Side-chain substitutions in a nanobody against a bacterial HEAT repeat protein

The target is a bacterial HEAT repeat protein with this sequence: MVEVVMDPARIGRLAKALAFICGKDHPTTVALQTAAESGTERDIQKARALFVKLKPGERQAALSMLSE

The starting nanobody, numbered sequentially and not by an antibody scheme, is: QWQLVESGGGLVQAGGSLRLSCTASGFTVSDYHMGWYRQTAGNEREWVAFILLSGRTLYADSVKGRFTISRDNAKNTVYLQMNSLKPEDTAVYYCATLNLSPNSGPGDAIYWGQGTPVTVSS

The predicted pose of the binder on its target:
Amino acid sequence: MVEVVMDPARIGRLAKALAFICGKDHPTTVALQTAAESGTERDIQKARALFVKLKPGERQAALSMLSE
Amino acid sequence: QWQLVESGGGLVQAGGSLRLSCTASGFTVSDYHMGWYRQTAGNEREWVAFILLSGRTLYADSVKGRFTISRDNAKNTVYLQMNSLKPEDTAVYYCATLNLSPNSGPGDAIYWGQGTPVTVSS
């Protein structure tokens, strides 16, 4: 399970990284951007659920881009 | 004033090799995450390989073991070495700079080159 500090700015950065990897229209990218804009727990939990379902390489690439 | 210029594309037989180059001007390639993408007609661009600030490299599953991204800071150039090429590797290849500024939207974080076409014939 991915434990990520889920403030809107960090979620927004993750959405940018995922847009590079999977595209701006990918459901997980859209869910992350929606959560960044709304900040609601419902939207954040939806985005987290979709993020953990990504292929392992896609998840690792997104997290690596944020850590550097 | 930023420019990315891709070169090295062309026609190659399946099983062959090509090296693509991406030369930057207006900025230093080692200051940014850099990537290669490819696009076939009627499809979205897909990532191929990234080289991160640290020099760490990441690859799409479809190219692991066949493609290598590298960086020559003295020439301000990023390379994509493509070995064991297959017809499905046929695409226009794009170099990109990744900018994760907090003030950018998802699509605004990328600067793109013009692309270099690669055709792999059977």

All structures here, and all judgments of whether binding strengthens, weakens or holds steady, are computed rather than measured.

The first variant is S54R, in the nanobody's CDR2. S54 hydrogen-bonds to target E68 through both its backbone and its side chain. Predicted affinity is about the same as for the starting design, which stays the reference, the best design so far. R54 keeps the backbone bond and rests against E68, so the serine side-chain bond appears replaceable. Despite their opposite charges, the two residues form no salt bridge.

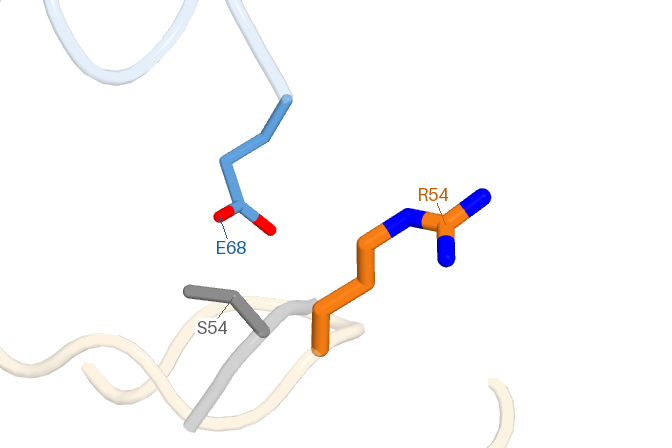
S54R beside target E68, with the old side chain in gray, the new one in orange and the target residue in blue. In every panel, a dashed line is a polar contact in that particular model; the text goes by what most predictions agree on, which may be fewer bonds.

L98V shortens a CDR3 leucine that lies against target F20 and M65. The variant is predicted to bind about as well as the reference and is not kept. Valine reaches the same two residues, which suggests that either aliphatic side chain can cover this hydrophobic spot.

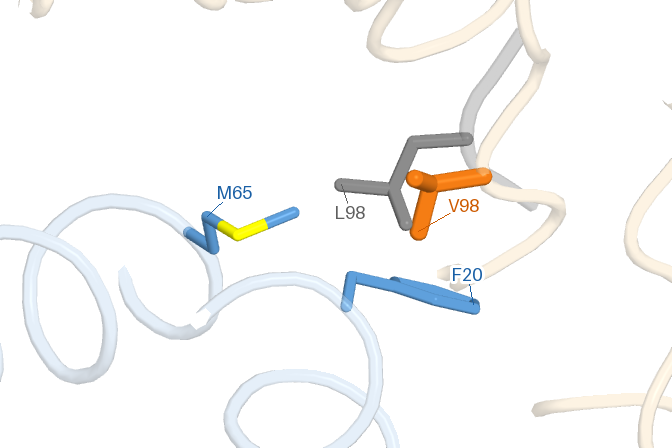
L98V with target F20 and M65.

S104Y puts a large aromatic residue in place of a CDR3 serine whose backbone hydrogen-bonds to target K16. Predicted binding is essentially unchanged, and the reference stands. Y104 has no lasting contact with the target, so the ring seems to add nothing and the lost bond to cost little.

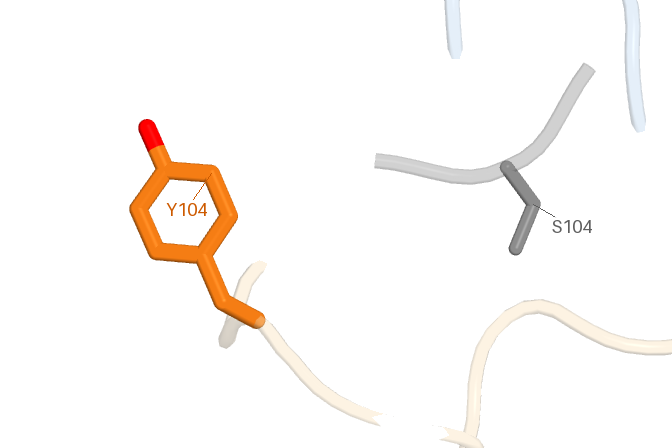
S104Y, with the old binder overlaid on the new pose and no target residue near enough to draw.

In CDR1, H33F replaces a histidine that touches target M65 and E68 and hydrogen-bonds to the M65 backbone. This variant is a better predicted binder and becomes the reference. F33 touches both residues without the hydrogen bond. A nonpolar ring probably suits the methionine better, and it avoids the cost of stripping water from histidine's nitrogens.

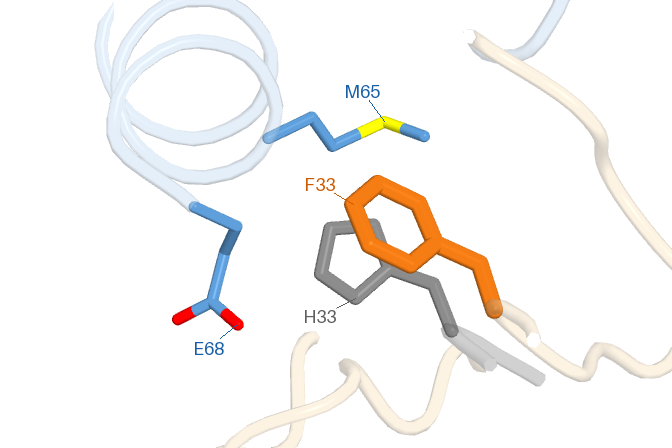
H33F with target M65 and E68.

With F33 in place, L52F enlarges a CDR2 leucine that sits against target S64, M65 and E68. Predicted affinity falls sharply. F52 meets the same three residues, and binder R56 gains a salt bridge to E68. However, binder L53 and S54 lose their backbone hydrogen bonds to E68, and binder L58 leaves S64. The ring likely pushes the loop out of position, at a cost the salt bridge does not repay.

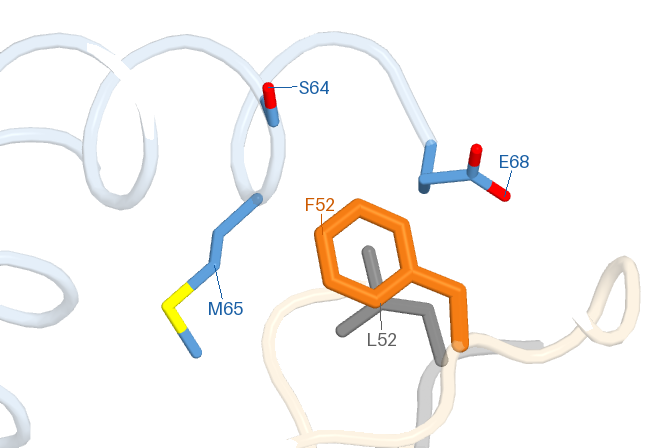
L52F with target S64, M65 and E68.

L52H tries a smaller, polar ring in place of the same leucine, next to target S64, M65 and E68. It is predicted to bind far worse than the reference. H52 touches only E68, which loses its contact with binder F33 and its bonds to the backbones of binder L53 and S54. Histidine apparently gives up the hydrophobic contact with M65 while also disturbing the loop.

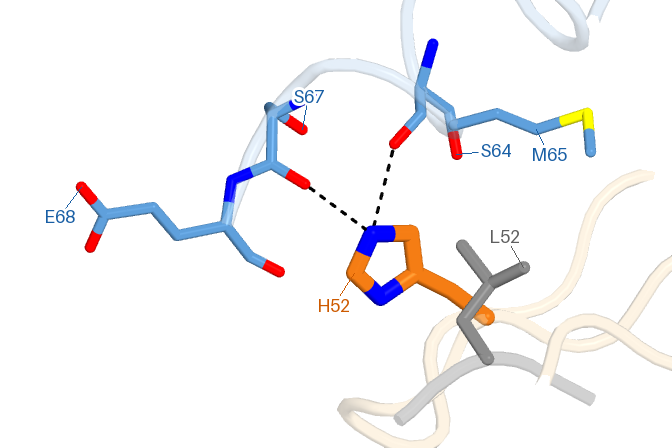
L52H with target S64, M65, S67 and E68.

L52G removes the side chain that spans target S64, M65 and E68 altogether. The result is a poorer predicted binder, though the drop is smaller than with either ring. G52 only grazes E68, while binder R56 picks up a hydrogen bond to target S67. Lost packing is the likely cause, and a gap may be easier to tolerate here than an ill-fitting group.

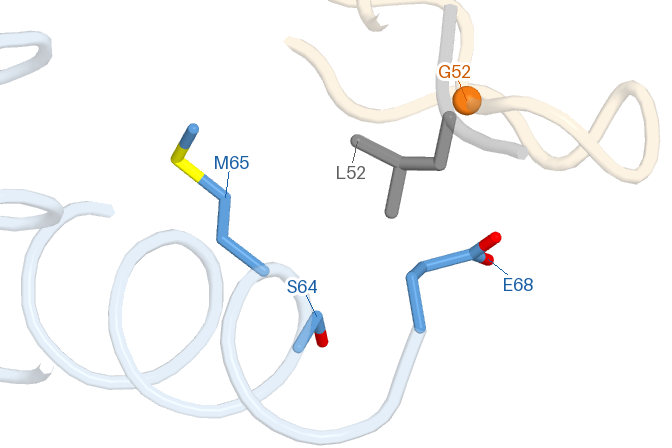
L52G with target S64, M65 and E68.

L52E brings a negative charge to where the leucine meets target S64, M65 and E68. Predicted affinity falls steeply. The nanobody cannot be placed reliably on the target, so there are no new contacts to interpret. On chemical grounds, a carboxylate would be expected to repel E68 and to sit poorly against M65.

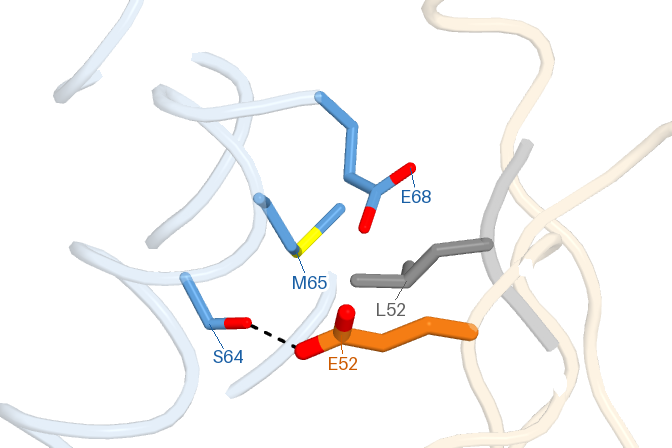
L52E with target S64, M65 and E68.

G107E adds an acidic side chain in CDR3, at a glycine with no persistent target contact. The variant is predicted to bind better, and the reference now carries H33F/G107E. E107 has no persistent contact either, so the contacts do not explain the gain. Replacing glycine may restrain the loop, or the charge may complement target R13 and K16 from a distance, but both ideas are conjecture.

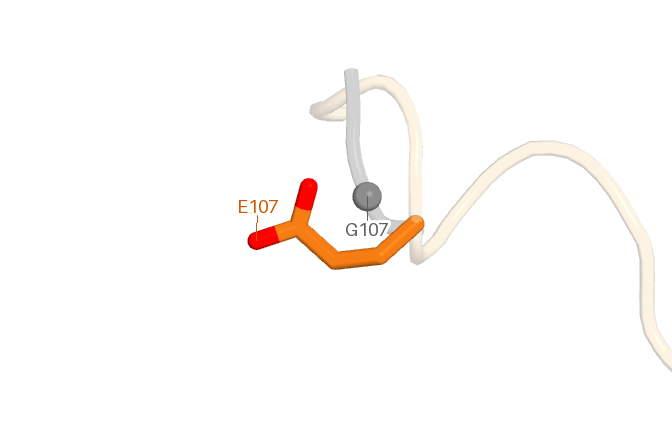
G107E, with no target residue near enough to draw.

On this background, L52S puts a small polar residue in place of the leucine that contacts target S64, M65 and E68. It makes a much poorer predicted binder. S52 retains only E68. Elsewhere, binder F50 and A109 gain contacts with target I21 and K16, respectively, while binder L58 and L100 lose theirs with target S64 and R13. Serine is probably too short and polar to cover M65, and the wider interface seems to shift in response.

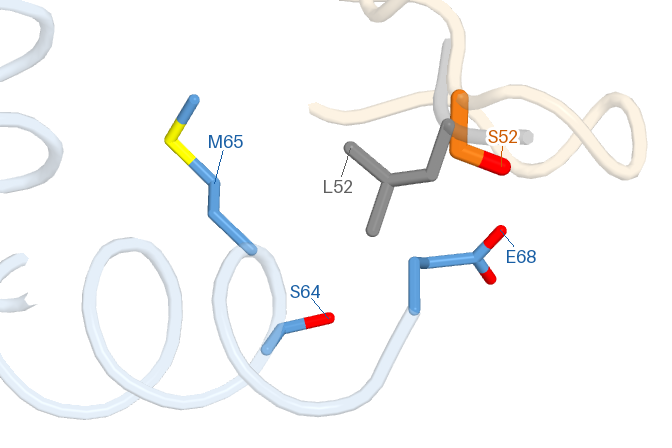
L52S with target S64, M65 and E68.

L53P alters the neighboring CDR2 residue, whose backbone hydrogen-bonds to target E68. Predicted affinity falls a long way. P53 touches E68 but no longer bonds to it, as expected for a residue with no backbone NH to donate. Binder L52, L58 and L100 also each lose a contact, and new ones from binder F50 and A96 do not compensate. The main chain at position 53 thus appears to be part of the binding surface.

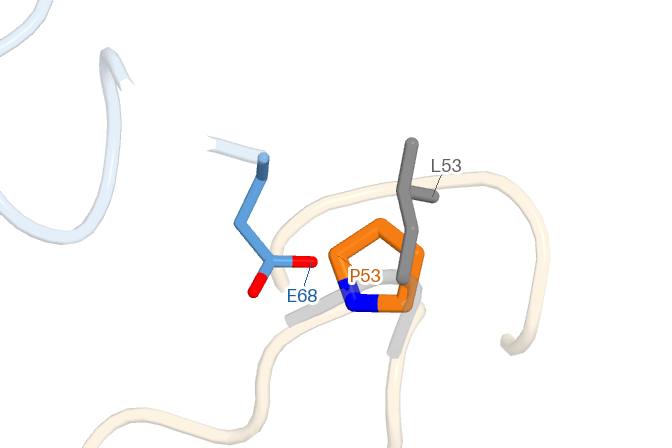
L53P with target E68.

L58Y exchanges a CDR2 leucine lying against target A61 and S64 for tyrosine. This variant is predicted to bind worse than the reference. Y58 keeps both contacts and hydrogen-bonds to S64, but binder R56 loses its own bond to that serine. Binder F50 and L98 gain packing, whereas binder L100 and A109 come away from target F20. The tyrosine seems to trade one hydrogen bond for another while loosening the fit around F20.

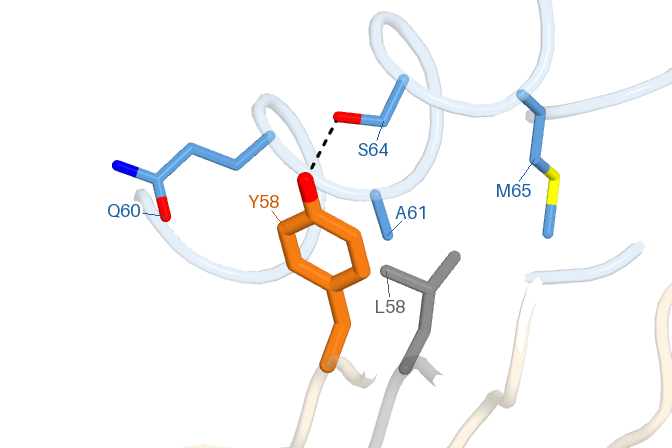
L58Y with target Q60, A61, S64 and M65.

S54N returns to the serine whose backbone and side chain both bond to target E68. The variant is a far poorer predicted binder, and its modelled placement is too uncertain to yield contacts. Because arginine is tolerated here, albeit in the starting design, neither added size nor loss of the hydroxyl is a sufficient explanation. Asparagine might favor a different turn conformation, but the cause remains open.

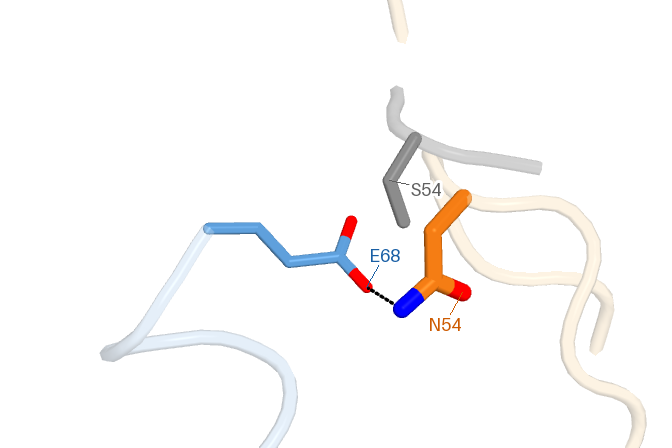
S54N with target E68.

L52Y sets a hydroxyl-bearing ring where the leucine touches target S64, M65 and E68. Predicted binding is much worse. Y52 keeps all three contacts and adds a hydrogen bond to the backbone of target A61, and binder I110 reaches target A19. Yet binder L58 loses S64, and binder L100 loses target R13 and F20. As with phenylalanine, the bulk seems to be accommodated at the expense of contacts elsewhere.

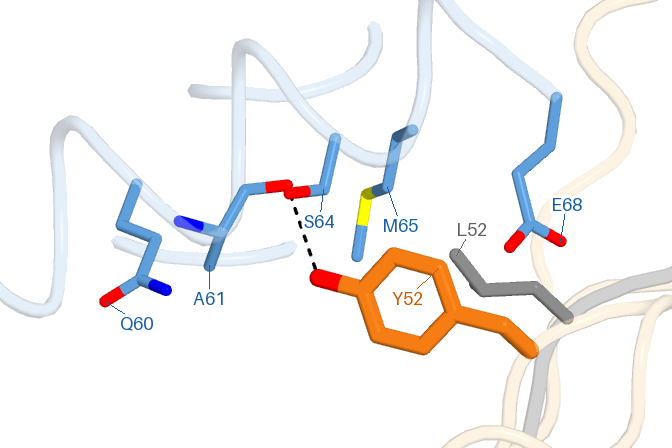
L52Y with target Q60, A61, S64, M65 and E68.

L100D changes a CDR3 leucine that contacts target R13, K16, A17, F20 and M65 and makes a backbone hydrogen bond to R13. Predicted affinity falls heavily. D100 forms a salt bridge with K16 and nothing else. One charge pair, which must compete with water, is probably a poor exchange for a hydrophobic side chain bridging two helical stretches of the target.

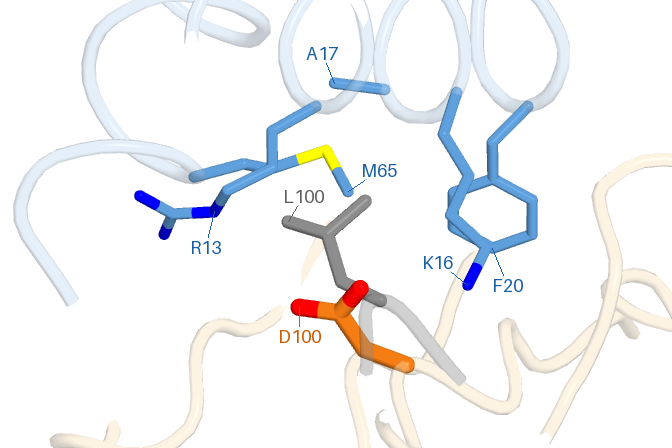
L100D with target R13, K16, A17, F20 and M65.

F33Y adds a hydroxyl to the CDR1 phenylalanine that rests on target M65 and E68. The variant is predicted to bind far worse, so F33 stays. Y33 keeps both contacts and bonds to the M65 backbone, as histidine does. However, binder L53 loses its backbone bond to E68, binder S104 its bond to target K16, and binder L100 its contact with target R13. Making room for the hydroxyl may displace the nanobody. Both rings that form the M65 bond fare worse than the one that cannot.

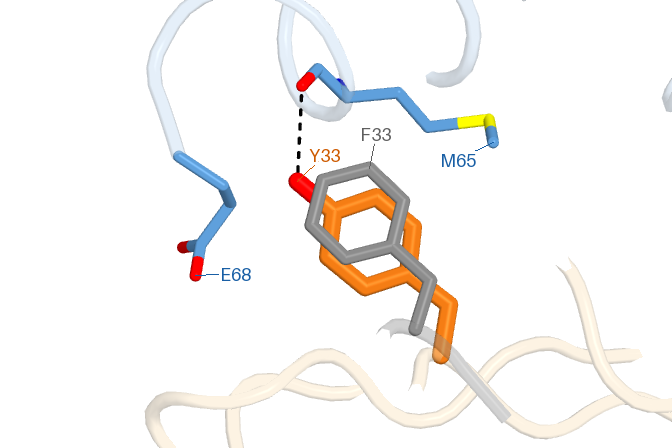
F33Y with target M65 and E68.

P106I replaces a CDR3 proline that touches target Q33 in the starting design but has no stable contact in the reference. Predicted affinity rises, and the substitution is kept. I106 lies against target A15, K16, A19 and Q33, and binder F50 gains contact with target I21. The branched hydrophobic side chain likely extends the interface over the two alanines and the aliphatic part of the lysine.

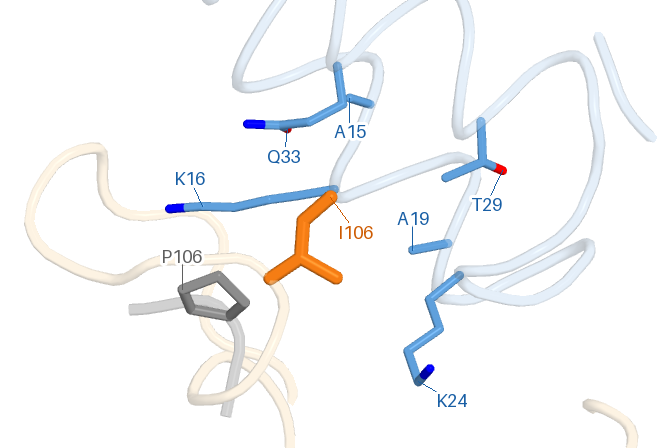
P106I with target A15, K16, A19, K24, T29 and Q33.

The best design overall is H33F/G107E/P106I. It is a far better predicted binder than the starting nanobody, and its interface is modelled with moderate confidence. Its sequence is: QWQLVESGGGLVQAGGSLRLSCTASGFTVSDYFMGWYRQTAGNEREWVAFILLSGRTLYADSVKGRFTISRDNAKNTVYLQMNSLKPEDTAVYYCATLNLSPNSGIEDAIYWGQGTPVTVSS

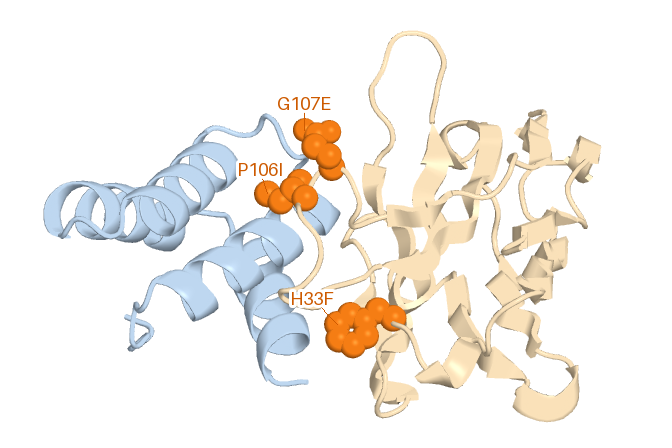
The whole final complex, with the target in pale blue, the binder in pale orange and the side chains of H33F/G107E/P106I as orange spheres.

Against this target, the predictions favor a closely fitting nonpolar surface over target F20, I21 and M65. In the model, binder Y37, W47, F50, L98, A109 and I110 supply much of it, though only position 98 is varied, and valine serves about as well there. The clearest preferences in the binder are phenylalanine at 33, leucine at 52, and leucine over aspartate at 100. Isoleucine at 106 extends the packing toward target A15 and A19, and glutamate at 107 helps without a steady contact.

The predictions also favor a CDR2 that presents the backbones of binder L53 and S54 to target E68, with serine or arginine at 54 and leucine at 58. They disfavor rings, polar or charged side chains and glycine at 52, as well as proline at 53, asparagine at 54 and tyrosine at 33 or 58. A new hydrogen bond or salt bridge is not enough to raise predicted affinity in these variants when existing packing or backbone bonds are lost along the way.